The target is a DUF2116 family Zn-ribbon domain-containing protein from Sphingobacteriaceae: MEKKLCLNCNLPVTGRTDKKFCDDACRSSHHAKLGTADPDYVRQINLRLKRNRKILLSLNPDGKAKVNRKELLARGFDFQCFTGIYKTEKNACYYFCYEMGYLLLEHDYVLLVKKKH

The starting binder is an antibody Fv: VH: DVQLQESGPSLVKPSQTLSLTCSVTGDSIRMRLRSWIRKFPGNRLEYMGYVVLEEFIEYNPSLKSRISITRDTSKNQYYLDLNSVTTEDTATYYCANDSSGYWGQGTLVTVSA VL: DIVLTQSPATLSVTPGNSVSLSCRASQSVSTFLHWYQQKSHESPRLLIKYANELESGIPSRFSGSGSGTDFTLSINSVETEDFGMYFCQQRRSNLYTFGGGTKLEIK

The site lies mostly on strands, which carry hydrophobic Leu103, Leu105 and Leu111 alongside Lys64, Lys66, Asn68, Glu106 and Tyr109. A helix adds Lys70 and Glu71, and loops add His107 and Asp108. Binder residues are marked VH or VL and numbered sequentially along each chain; unmarked residues are the target's. All structures and binding effects here are computed, not measured. Each round mutates the best design so far, the parent sequence.

Q: Should VL F32Q + VL Y50F bind worse than the parent sequence?

A: Yes, far worse by prediction. In the parent, VL Phe32 rests against Asn68, Lys70 and Glu71, while VL Tyr50 hydrogen-bonds to Asn68 and Asp108. The mutations remove one ring and the other's hydroxyl, and no reliable binding pose emerges. Either loss could be responsible.

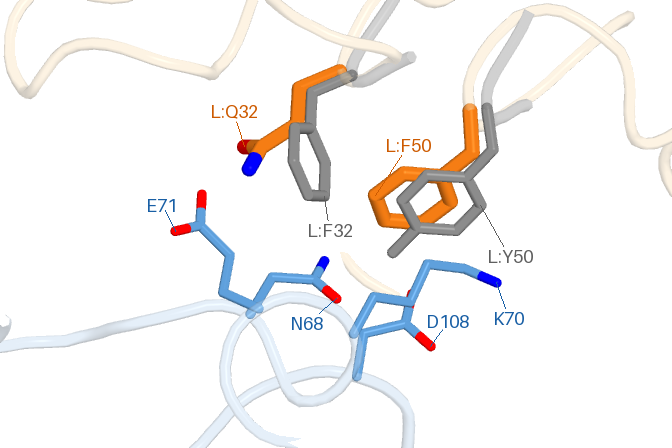
VL F32Q + VL Y50F on the parent pose near Asn68, Lys70, Glu71 and Asp108, with old side chains gray, new ones orange and target residues blue. Dashes in these pictures mark polar contacts in a single prediction; the discussion ignores those that don't recur across predictions.

Q: Would VH R32G + VH F56G lose grip on the target?

A: Yes, its predicted grip loosens sharply. VH Arg32 forms a salt bridge with Glu106 and a hydrogen bond to His107, and VH Phe56 covers Lys64, Ala65, Leu111 and Val113. Glycines offer no side chain for either job, and the placement becomes uncertain.

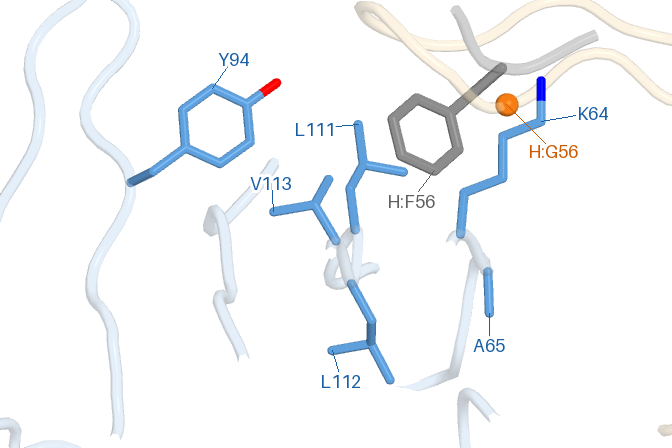
VH F56G on the parent pose near Lys64, Ala65, Leu111 and Val113.

Q: Is VH Y50V positive, negative or null for predicted affinity?

A: Null, most likely. VH Tyr50 leans on Lys66, which valine hardly reaches. VH Phe56 picks up contact with Lys66 but lets go of Val113, so the changes may cancel. The parent stays.

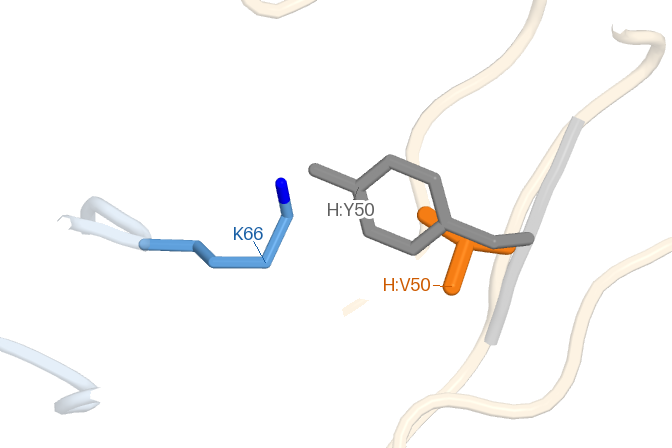
VH Y50V beside Lys66.

Q: Should we expect weaker binding from VH F56I?

A: Yes, much weaker, with no dependable pose. Isoleucine is hydrophobic too, but it probably cannot span the surface from Lys64 to Val113 as the flat ring does.

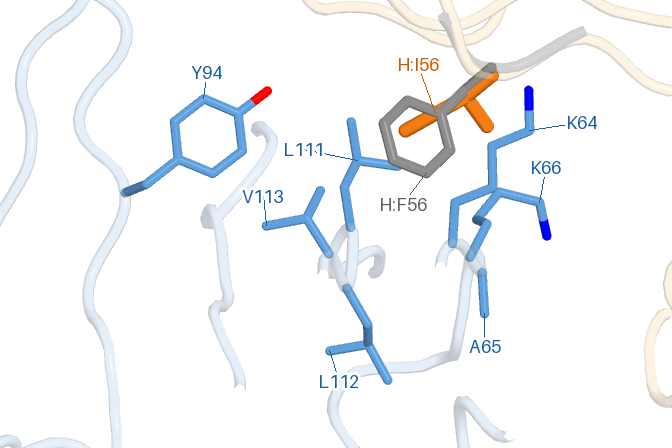
VH F56I on the parent pose near Lys64, Ala65, Leu111 and Val113.

Q: Would VH L53I + VL E53Y loosen the modelled hold?

A: Yes, greatly. VH Leu53 touches Leu111, and VL Glu53 pairs with Lys70. The variant reshapes the first side chain, removes the second's charge and finds no convincing pose. The two effects cannot be separated.

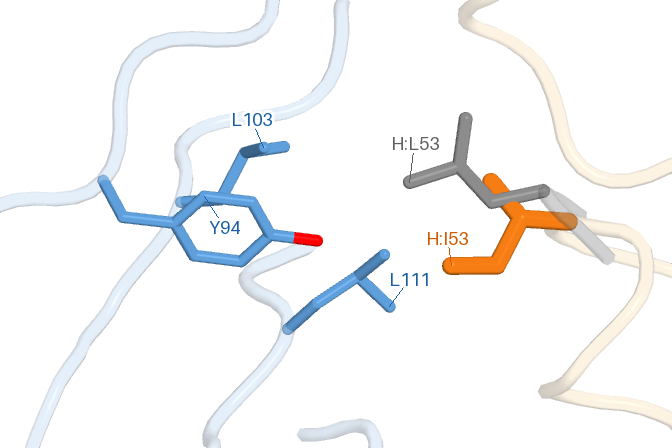
VH L53I on the parent pose near Tyr94, Leu103 and Leu111.

Q: How does VH F56L rate for predicted affinity?

A: Strongly negative, again without a trustworthy pose. Leucine branches at the same carbon as phenylalanine yet fares like isoleucine, suggesting that the patch around Ala65 and Leu111 needs the ring's breadth.

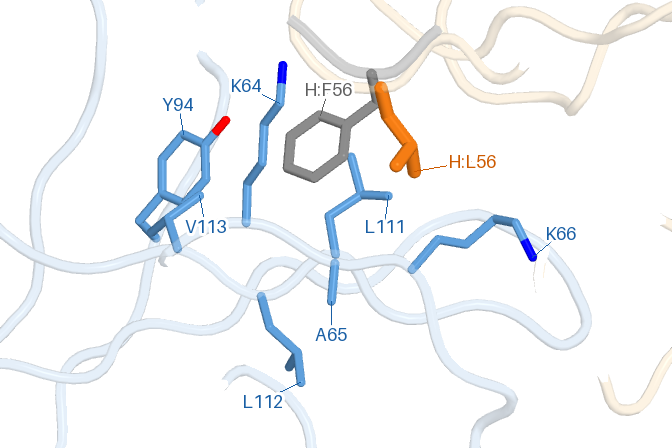
VH F56L on the parent pose near Lys64, Ala65, Leu111 and Val113.

Q: Should VH R32K bind worse than the parent?

A: No, it is predicted to bind far better. Lysine keeps the salt bridge to Glu106 and gives up the hydrogen bond to His107. VH Leu33 now reaches Leu105, and VL Asn94 bonds to the Lys66 backbone, though VH Ser99 leaves Tyr109. The slimmer cation may let both chains settle more snugly. This becomes the parent sequence.

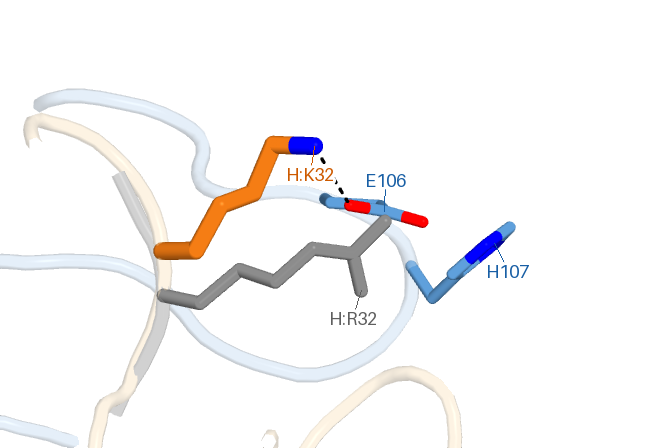
VH R32K beside Glu106 and His107.

Q: If VH K32L were made, would its grip slip?

A: Yes, the computed grip is far looser and the pose unresolved. Leucine cannot pair with Glu106 as lysine and arginine do, so positive charge appears to matter here.

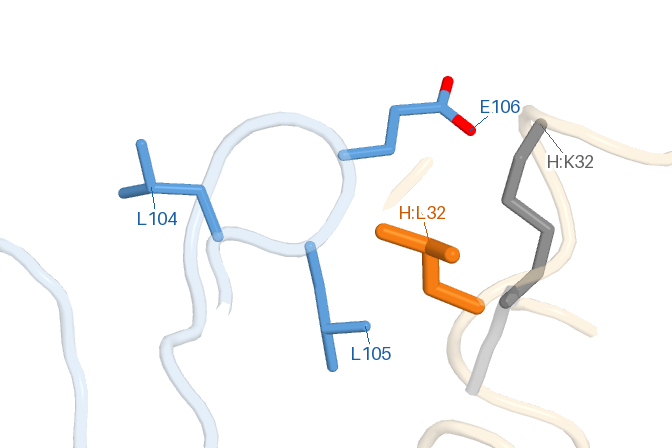
VH K32L on the parent pose near Leu105 and Glu106.

Q: Positive, negative or null: what is predicted for VH M31I?

A: Negative, most likely. Like VH Met31, isoleucine touches Leu103, and it adds Ala92. The contacts do not explain the drop, though a flexible, unbranched chain may simply fit better.

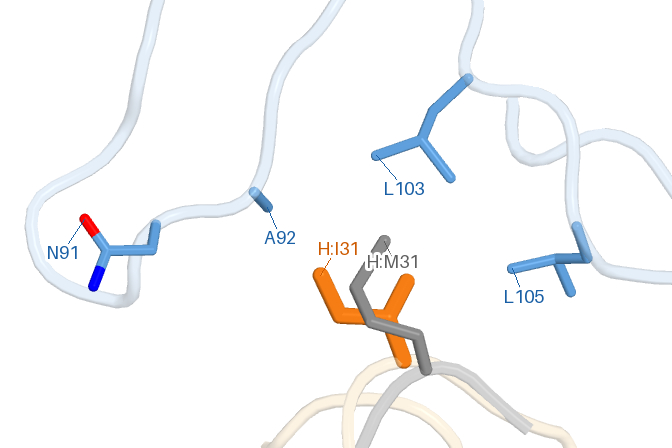
VH M31I beside Ala92, Leu103 and Leu105.

Q: Is VH F56M + VH S99K expected to bind less well?

A: Yes, far less well, with no clear placement. The ring over Leu111 goes, and a long cation replaces the small VH Ser99 against His107. Earlier rounds make the ring a suspect, but the lysine could also contribute.

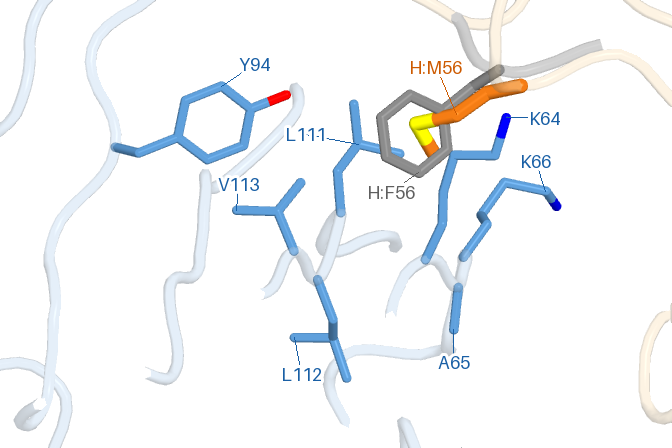
VH F56M on the parent pose near Lys64, Ala65, Leu111 and Val113.

Q: Would VL F32L weaken the predicted grip?

A: Yes, by a wide margin. Leucine still meets Asn68, Lys70 and Glu71, but VL Asn94 loses its hydrogen bonds to Lys66, and VH Leu33 leaves Leu105. New contacts with Tyr109 and His107 do not compensate. The ring may help set how the whole Fv sits.

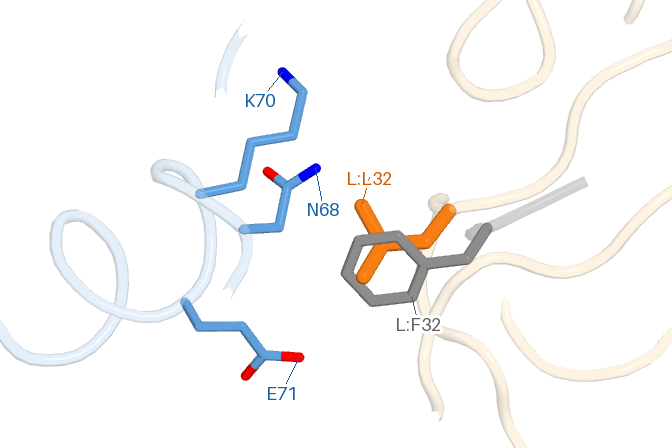
VL F32L beside Asn68, Lys70 and Glu71.

Q: How should VH L33V + VH S99G be rated for predicted affinity?

A: Positive, most likely. VH Val33 keeps Lys66 and Tyr109 but releases Leu105, which VH Met31 takes up. Where serine only pressed against His107, VH Gly99 makes a backbone hydrogen bond to it. A few contacts lapse, including the bond from VL Tyr96 to Lys66. Smaller residues may allow a closer approach, though neither mutation is tested alone. Both enter the parent sequence.

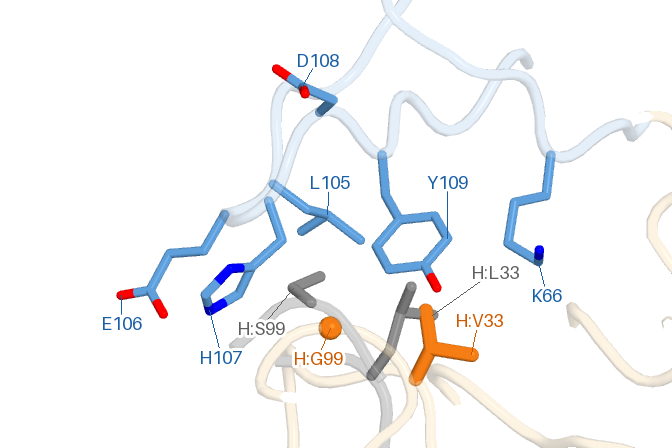
VH L33V + VH S99G near Lys66, Leu105, His107 and Tyr109.

Q: Should VH L53M + VH S100Y bind worse than this parent?

A: Yes, it is predicted to be worse. Methionine retains Leu111, and VH Tyr100 bonds to Glu106 and lies against His107, which the serine only grazed. However, the VH Gly99 bond disappears, as do the contacts of VH Met31 with Leu105 and VH Val33 with Tyr109. The added bulk may displace more useful interactions.

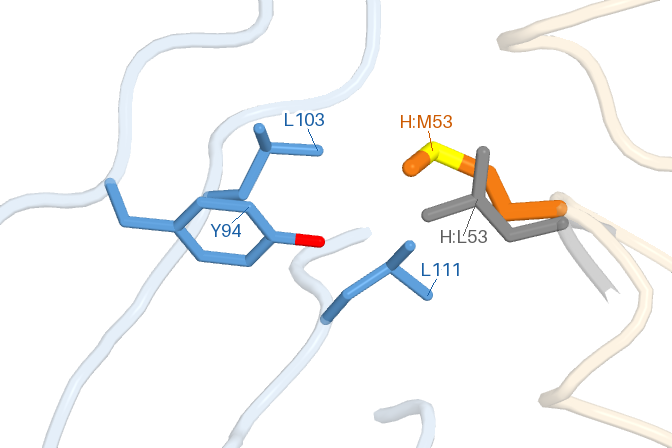
VH L53M beside Tyr94, Leu103 and Leu111.

Q: Would VH F56V + VH G99P lose hold of the target?

A: Yes, the modelled hold weakens drastically and the pose is uncertain. Valine offers Leu111 much less surface than the ring, while proline restricts the backbone that bonds to His107. Either could be to blame.

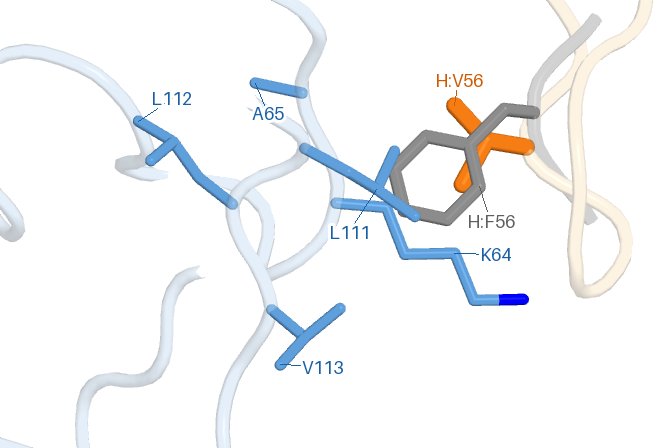
VH F56V on the parent pose near Lys64, Ala65 and Leu111.

Q: Is VH D98V + VL N94Q positive, negative or null for computed affinity?

A: Strongly negative. VL Gln94 preserves asparagine's hydrogen bonds to Lys66, and VH Asp98 only brushes Tyr109 before valine loses even that. These contacts explain little. A shift in the VH loop is possible, since VH Gly99 again loses His107.

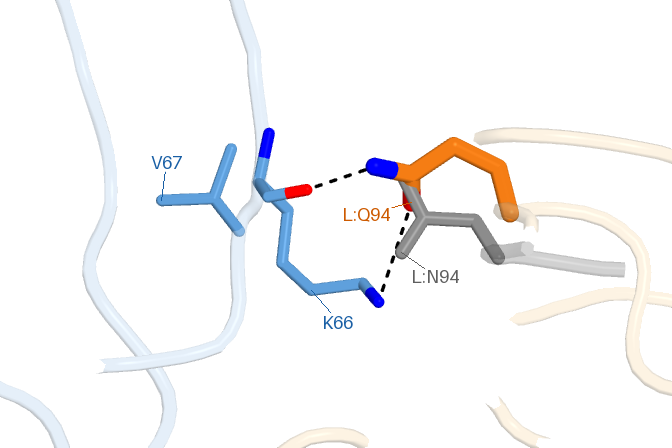
VL N94Q beside Lys66 and Val67.

Q: Should VH S100G + VL Y50H be expected to bind more weakly?

A: Yes, far more weakly. VL His50 still touches Lys70 but lacks tyrosine's hydrogen bonds to Asn68 and Asp108. VH Gly100 has no lasting target contact, and the neighbouring VH Gly99 bond is lost too. Both mutations may contribute.

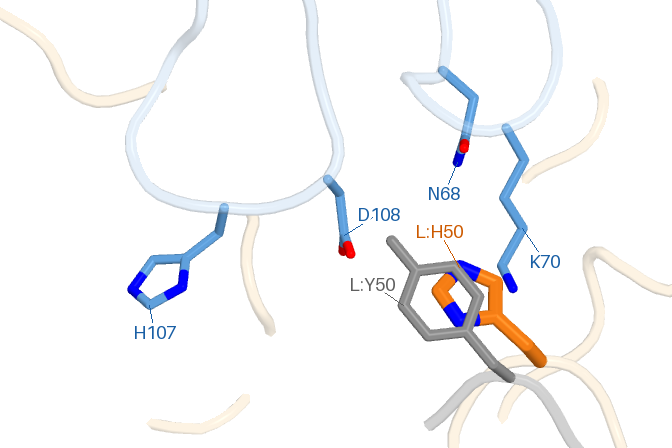
VL Y50H beside Asn68, Lys70 and Asp108.

The best design carries VH R32K + VH L33V + VH S99G and is predicted to bind far better than the start, with a confidently modelled interface: VH: DVQLQESGPSLVKPSQTLSLTCSVTGDSIRMKVRSWIRKFPGNRLEYMGYVVLEEFIEYNPSLKSRISITRDTSKNQYYLDLNSVTTEDTATYYCANDGSGYWGQGTLVTVSA VL: DIVLTQSPATLSVTPGNSVSLSCRASQSVSTFLHWYQQKSHESPRLLIKYANELESGIPSRFSGSGSGTDFTLSINSVETEDFGMYFCQQRRSNLYTFGGGTKLEIK

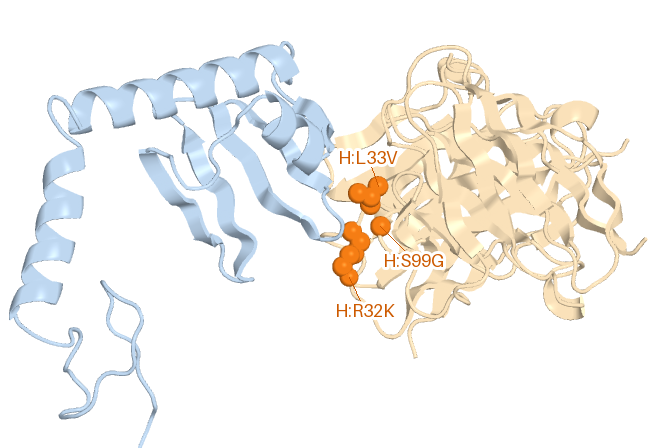
The final complex, with the target pale blue, the binder pale orange and the side chains changed from the start as orange spheres.

For this target, the predictions favor two aromatic anchors: VH Phe56 over Lys64, Ala65 and Leu111, and VL Phe32 against Asn68, Lys70 and Glu71. They favor a cation at VH 32 for Glu106, preferably lysine, and methionine over isoleucine at VH 31 by Leu103. Small VH Val33 and VH Gly99 do well together beside Tyr109 and His107. VL Tyr50 looks worth keeping for its bonds to Asn68 and Asp108, although it is never mutated alone, whereas VH 50 tolerates valine. The computed results argue against aliphatic replacements for either anchor, against an uncharged VH 32 and, more tentatively, against changes that cost the backbone bond to His107.